# Mutations in a minibinder designed against a DoxX family protein

The target was a DoxX family protein from Bacteroidota.

Target sequence: MRKKNSSLLFTWSYYTSTLFFTFIILFSVGNYLFNNDFIREGFIKMGYPTYIIYPLAAVKMVGLAVIWSRKQNLLFGLAYAGFFYNCILAAFAHLMIHDNGQWFAVAALILIVISYFTSNHSLYKKSNNGSSTENEVGV

Starting binder sequence: SKKEEAKKILLSMKEIIDKIYEEFEELFKKELKKNPGDGAIPIFMVTGFHIEQFYYFFLMLEAVEND

Here is the predicted structure of the unmutated complex.
């Protein structure tokens, strides 16, 4: 019963954190698509063409698709790492701009961390079924 | 000054991140040569995340200038 409850907690935590993270990223994508004047100004100053904002929105959508696919491959790790670093940098950037956007970035950061560690539910379940019950703990 | 120290720290952090992405990009270029279809999506994602992170560094550097 306690083992079942722990597995249910991991599963519920994964889906909840990943869903809320998804909403925050979709909000960010919406800003890229429909509220992008400030973003465009930044890219012009950096020497990038402003149409690059649209492929960057697509990268966010691809990253979400990869995370929801739950295929534990290199691409899955890249999406989590990319979003993780982006959330950290976004939090610092919004803090320094003083626009109160850091709340979204901090919330996204917490959510992606929970999502990542609870995404091992399939790996935890696989490891629990295959290795720990037969010979020894932790092998 | 404090402003120049903050800029130095930000540029150092950016340099570290750029090195990490260079290593990932080299890995995926090698994979792209072996299996062109398998390399395109990882390169697209790595490049996109890297550019977006550079944008955030730009915002922080501008914030330091406008402090």
């Amino acid at each position: 019963m306690r083992k079942k409850n722990s597995s249910l907690l991991f599963t519920w935590s994964y889906y909840t954190s990943t869903l809320f993270f998804t909403f925050i990223i979709l909000f960010s994508v919406g800003n890229y698509l429909f509220n992008n004047d400030f973003i465009r100004e930044g890219f012009i100053k950096m020497g990038y063409p402003t149409y690059i904002i649209y492929p960057l929105a697509a990268v966010k959508m691809v990253g979400l698709a990869v995370i929801w696919s739950r295929k534990q491959n290199l691409l899955f790790g890249l999406a989590y790492a990319g979003f993780f670093y982006n959330c950290i940098l976004a939090a610092f950037a919004h803090l320094m701009i003083h626009d109160n956007g850091q709340w979204f970035a901090v919330a996204a950061l917490i959510l992606i961390v929970i999502s990542y560690f609870t995404s091992n539910h399939s790996l935890y379940k696989k490891s629990n079924n295959g290795s720990s019950t037969e010979n020894e703990v932790g092998v | 000054s404090k402003k120049e120290e903050a800029k130095k720290i930000l540029l150092s952090m950016k340099e570290i991140i750029d090195k990490i992405y260079e290593e990932f990009e080299e890995l995926f270029k090698k994979e792209l040569k072996k299996n062109p279809g398998d390399g395109a999506i990882p390169i697209f994602m790595v490049t996109g995340f890297h550019i977006e992170q550079f944008y955030y560094f730009f915002l922080m550097l501008e914030a330091v200038e406008n402090d």

All structures and outcomes described here were computed rather than measured.

## Candidate 1: P42A

The P42A variant, set against the starting design, was predicted to be a stronger binder. In the binder's second helix, P42 had rested on target L75, whereas alanine only grazed target L75 and L78. Other contacts formed nearby, with binder E31, D38 and M45 reaching target L74, L75 and V66, respectively. Alanine suits a helix better than proline and may have let these neighbours settle against the target. This candidate became the reference, the design on which further mutations were made and judged.

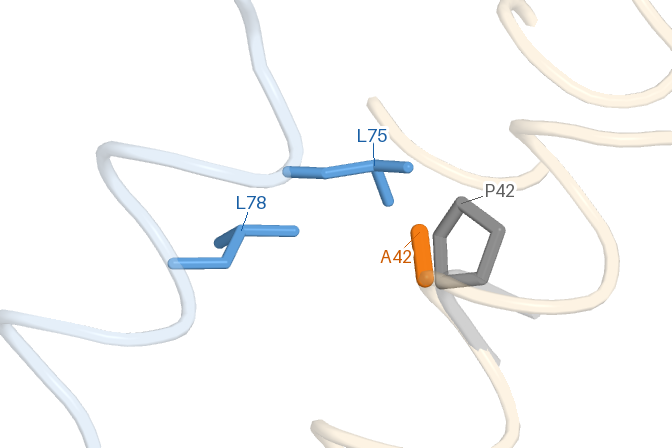
P42A beside target L75 and L78, with the old side chain in gray, the new one in orange and target residues in blue. Dashes in these pictures mark polar contacts in a single prediction; some don't hold up in repeat predictions, and the text doesn't count them.

## Candidate 2: F28R

For F28R, the computed verdict was an equivalent binder. F28, in the first helix, had lain against target L78, while arginine made only glancing contact with target L74. Binder I17 and F24 gained contacts with target Y85 and A81, respectively, which may have offset the loss. The reference was retained.

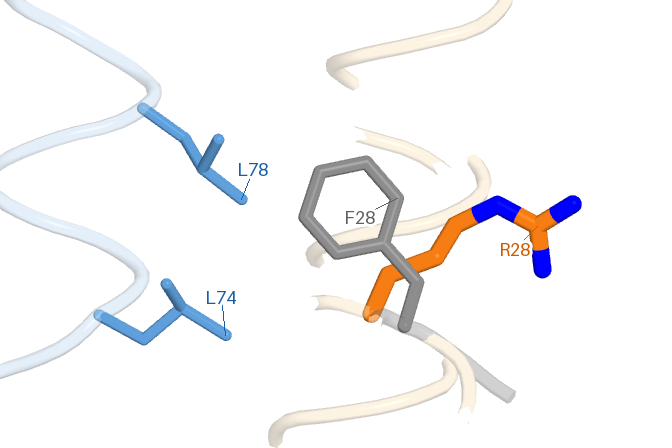
F28R with target L74 and L78.

## Candidate 3: G48L/Y56M

In predicted binding, the G48L/Y56M variant was severely impaired. Binder G48 had sat at the edge of contact with target L56 and V59, and binder Y56 had covered target L89, A90 and A93. The variant could not be placed reliably on the target, so its contacts were unknown. Leucine may have crowded a site suited to glycine, but its effect could not be separated from loss of the tyrosine ring. Both mutations were discarded.

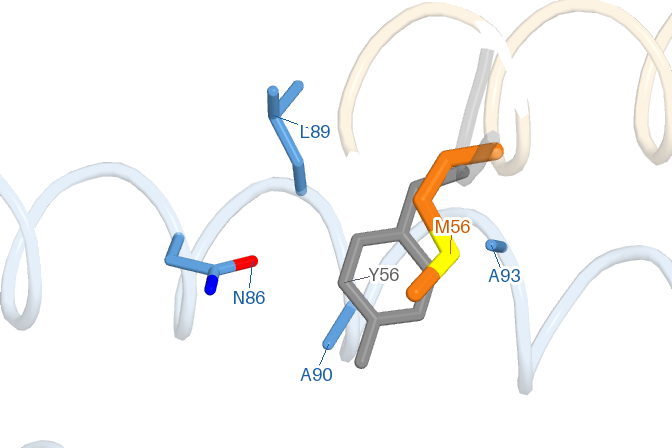
Y56M with target N86, L89, A90 and A93.

## Candidate 4: L10I

Following L10I, modelled binding was enhanced. L10, in the first helix, had made no persistent contact with the target, and isoleucine just reached target M96. So light a contact did not clearly explain the gain. L10I joined P42A in the reference.

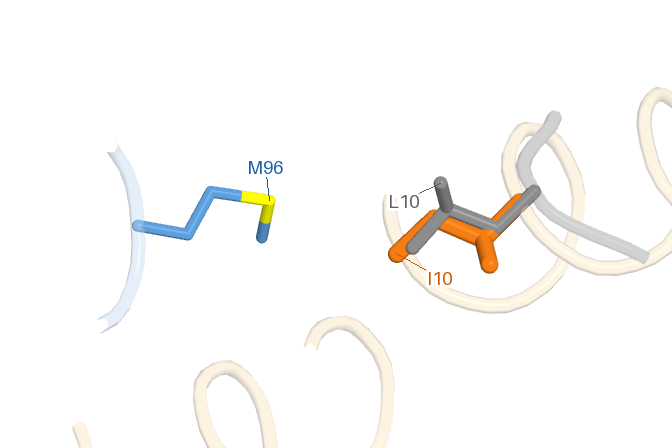
L10I with target M96.

## Candidate 5: L59K/E62Y

Compared with the reference, L59K/E62Y was predicted to bind more weakly. Late in the second helix, L59 had contacted target F38 and A93, and E62 had formed a salt bridge with target K45. Lysine met target I97 instead, tyrosine only brushed K45, and binder F58 lost contact with target G42. Either removing the charge pair or placing a charge among nonpolar residues could have been responsible. Neither mutation was kept.

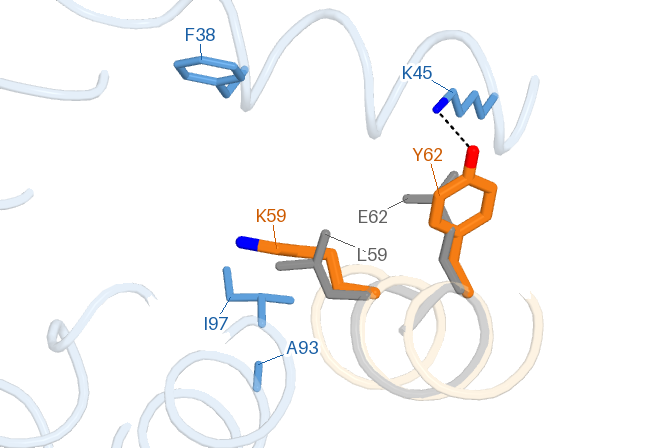
L59K/E62Y with target F38, K45, A93 and I97.

## Candidate 6: A63Y

The prediction for A63Y was an impaired binder. Near the end of the second helix, A63 had touched target M96. Tyrosine kept that contact, hydrogen-bonded to the M96 backbone and reached target I97, while binder L59 lost target A93. The added contacts did not account for the outcome, although the bulky ring may have disturbed the seating of the helix. Alanine was retained.

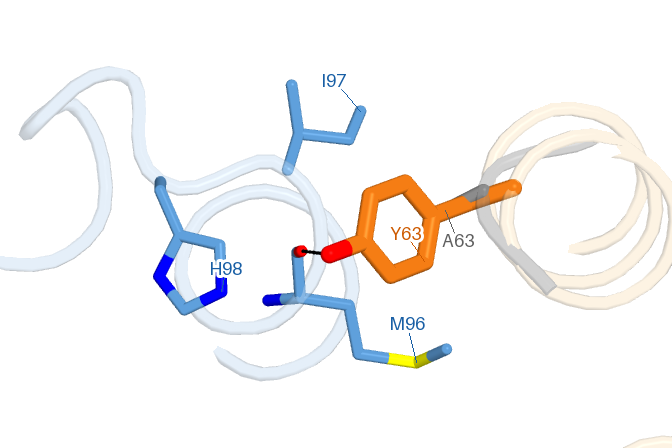
A63Y with target M96, I97 and H98.

## Candidate 7: F49M/F58E

In terms of modelled binding, F49M/F58E was impaired. Methionine preserved the contacts of binder F49 with target G82 and F83 but not V59. Glutamate preserved the contact of binder F58 with target M46 but not G42 or K45, and formed no salt bridge. Binder M45 also shifted from target V62 and V66 to L78. Both rings probably covered the surface better than their replacements, though neither was tested alone. The reference stood.

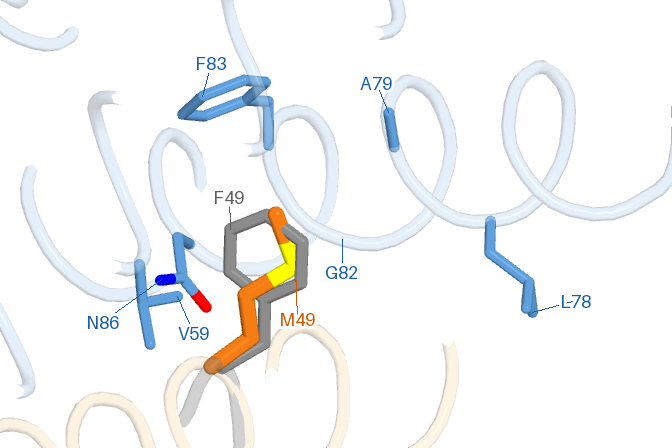
F49M with target V59, G82, F83 and their neighbours.

## Candidate 8: F54N

After F54N, predicted binding was enhanced. F54, in the second helix, had leaned on target M46 and Y48, whereas asparagine scarcely reached M46. Binder I51 exchanged target I52 for Y48, and binder F49 and M60 gained target A79 and L89, respectively. Removing the ring may have allowed the surrounding helix to fit more closely. F54N was carried forward.

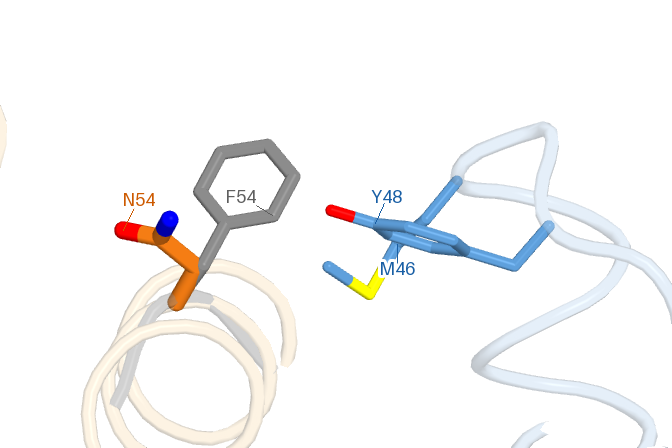
F54N with target M46 and Y48.

## Candidate 9: L59T

Set against the updated reference, L59T was an equivalent binder in the prediction. Threonine kept leucine's contact with target A93 but not F38, and binder M60 lost target L89. The F38 contact therefore appeared dispensable. The mutation was not adopted.

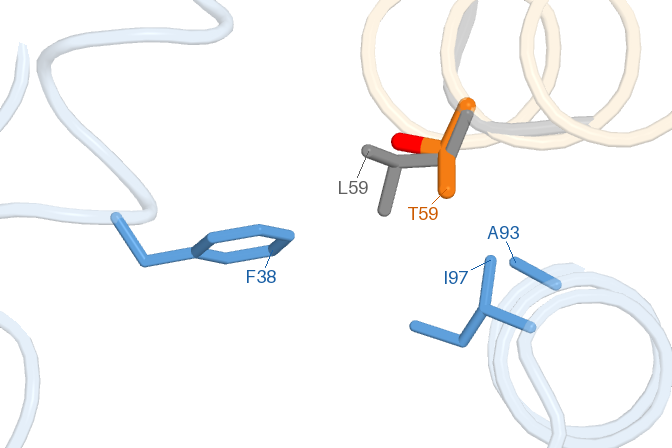
L59T with target F38, A93 and I97.

## Candidate 10: F57I/D67Q

For F57I/D67Q, the computed verdict was an improved binder. Binder F57 had pressed against target L89, which isoleucine only skimmed, and the terminal residue 67 had no lasting target contact in either form. In the binder's first helix, M13, I17 and I20 gained target F92, L89 and Y85, respectively, although binder F49 lost target A79. A smaller residue 57 plausibly made room for that helix, but a contribution from D67Q could not be excluded. Both mutations entered the reference.

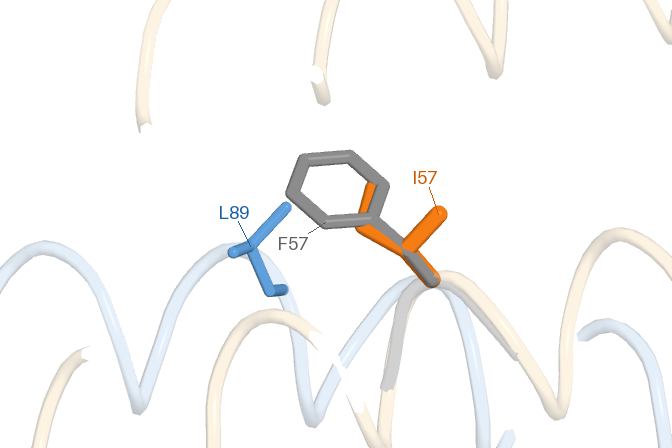
F57I with target L89.

## Candidate 11: I41K/G48K

In predicted binding, I41K/G48K was greatly impaired. Binder K41 contacted target L75, as isoleucine had. Replacing G48 put a long side chain against target L56, V59 and K60, with its positive charge near that of K60. Despite gains elsewhere, binder I20, F24 and F44 lost target Y85, L78 and A58, respectively. Crowding at position 48 would fit both this result and G48L/Y56M, with repulsion a possible further cost here, but neither candidate isolated that position. The pair was rejected.

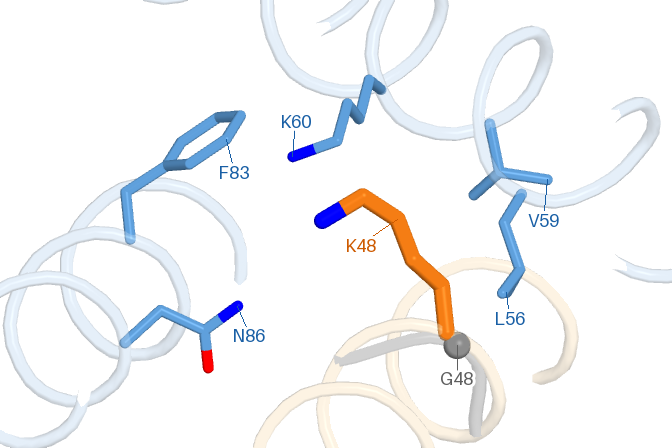
G48K with target L56, V59, K60, F83 and N86.

## Candidate 12: Q53N/N54Q

Following Q53N/N54Q, modelled binding was essentially unaltered. The shorter amide at binder position 53 still hydrogen-bonded to target N86 and contacted L89, while the longer one at 54 remained marginal to target M46. The exchange apparently conserved the relevant chemistry, and the reference was left as it was.

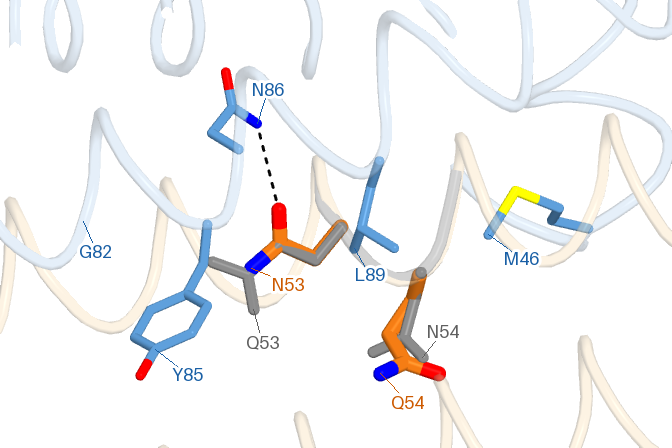
Q53N/N54Q with target M46, G82, Y85, N86 and L89.

## Candidate 13: E25L/F28A

Relative to the reference, E25L/F28A was predicted to be a stronger binder. Both sites lay in the first helix. Residue 25 had no stable target contact before or after, and alanine at 28 gave up the ring's contact with target L78 for a faint one with L74. The contacts did not explain the gain, which may have arisen within the binder's own fold. Both mutations were kept.

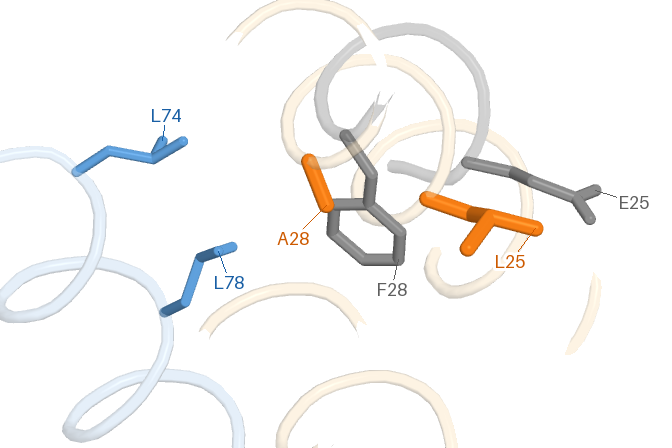
E25L/F28A with target L74 and L78.

## Candidate 14: Y55N

The prediction for Y55N was an impaired binder. Y55, in the second helix, had spread across target I39, G42, F43 and M46. Asparagine still contacted the last three and hydrogen-bonded to the backbone of I39 and F43. Binder E52 gained target L56, and binder L59 lost target A93. The hydrogen bonds seemingly could not replace a broad aromatic surface, and tyrosine was retained.

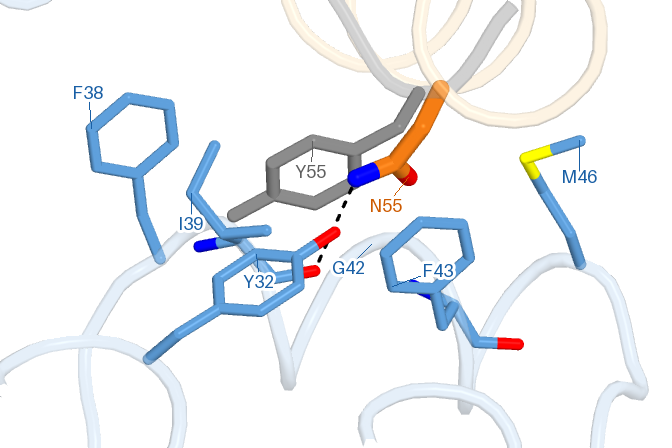
Y55N with target Y32, F38, I39, G42, F43 and M46.

## Candidate 15: K34E

In computed binding, K34E was effectively unchanged. Neither residue at this first-helix site engaged the target consistently, which probably explained why a charge reversal was tolerated. The reference kept lysine.

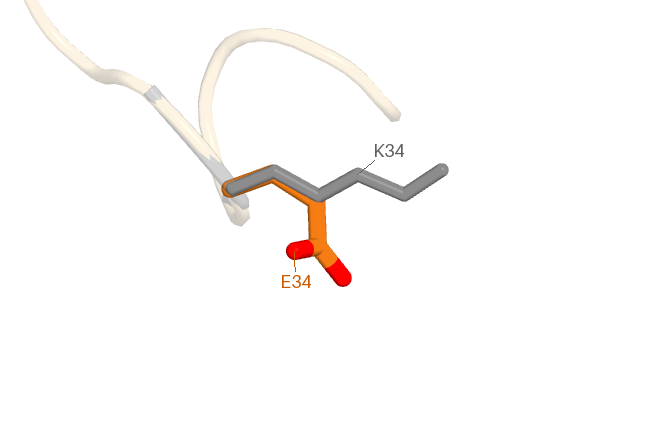
K34E, with no target residue near enough to be shown.

## Candidate 16: A42F/Y56L

After A42F/Y56L, predicted binding was reduced. Phenylalanine lay against target L74, L75 and L78, where alanine had made little contact, and leucine kept tyrosine's partners, target L89, A90 and A93. Contacts shifted elsewhere: among other changes, binder M45 moved from target L75 to L78, and binder L27 and I51 lost target L74 and Y48, respectively. Bulk at 42 may have displaced its neighbours, or leucine may have filled the site at 56 less well. Neither mutation was carried forward.

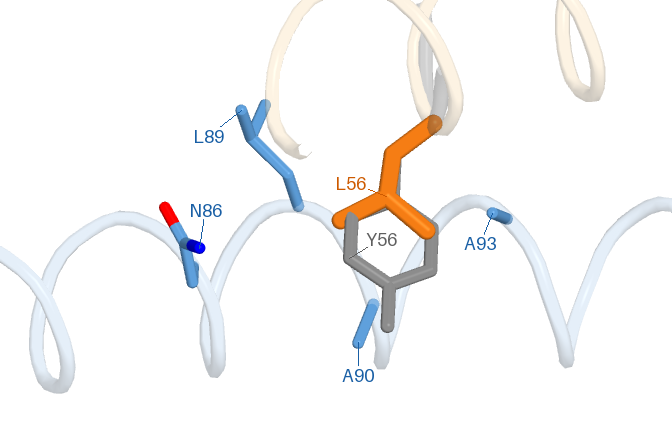
Y56L with target N86, L89, A90 and A93.

## Candidate 17: D38L

Against the reference, D38L was modelled as an equivalent binder. Early in the second helix, both aspartate and leucine contacted target L75, so a more hydrophobic side chain appeared to offer no advantage. Aspartate was retained.

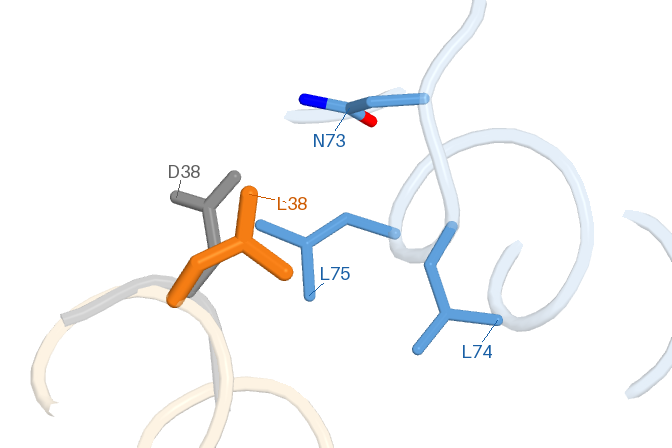
D38L with target N73, L74 and L75.

## Candidate 18: L59Q

For L59Q, the computed verdict was an equivalent binder. Glutamine kept leucine's contact with target F38 and lost A93, the reverse of threonine, suggesting that neither contact was individually essential. The reference was unchanged.

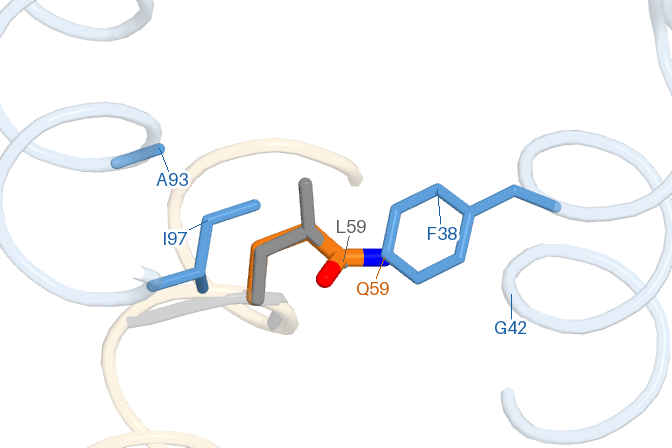
L59Q with target F38, G42, A93 and I97.

## Final design: L10I/E25L/F28A/P42A/F54N/F57I/D67Q

Candidate 13 was the best design of the series and was predicted to bind far better than the starting design.

Final binder sequence: SKKEEAKKIILSMKEIIDKIYEEFLELAKKELKKNPGDGAIAIFMVTGFHIEQNYYIFLMLEAVENQ

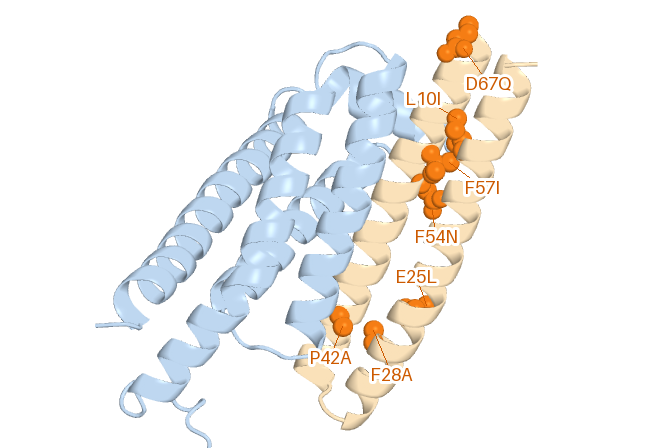
The final complex, with the target in pale blue, the binder in pale orange and side chains that differ from the start as orange spheres.

## What the predictions favored

The predictions favored a largely hydrophobic interface carried by the binder's second helix. Binder F44, M45, V46 and F49 covered the target surface around V59, V62, L75, L78 and F83. Aromatic Y55 and F58 lay over target G42, M46 and their neighbours, while binder Y56 and M60 covered the patch from target L89 to M96. Amid these, binder E52 formed a salt bridge with target K60 and hydrogen bonds with Y32 and N86, and an amide at binder position 53 also bonded to N86. Binder E62 paired with target K45. Of these positions, only 55 was mutated alone, so support for the others came from paired mutations or modelled contacts.

The first helix added nonpolar contacts through I10, M13, I17, I20, F24 and L27. Better-ranked designs had alanine at 42 and residues smaller than phenylalanine at 54 and, alongside other mutations, at 28 and 57. Binder positions 34 and 38 tolerated the substitutions tried, and 59 accepted neutral polar residues.

The predictions disfavored tyrosine at binder position 63, asparagine at 55, and the pairs that removed the rings at 49, 56 or 58 or the salt bridge at 62. The largest predicted losses came in the two candidates that replaced binder G48, which argued for keeping glycine there and avoiding bulk or positive charge beside target L56, V59 and K60.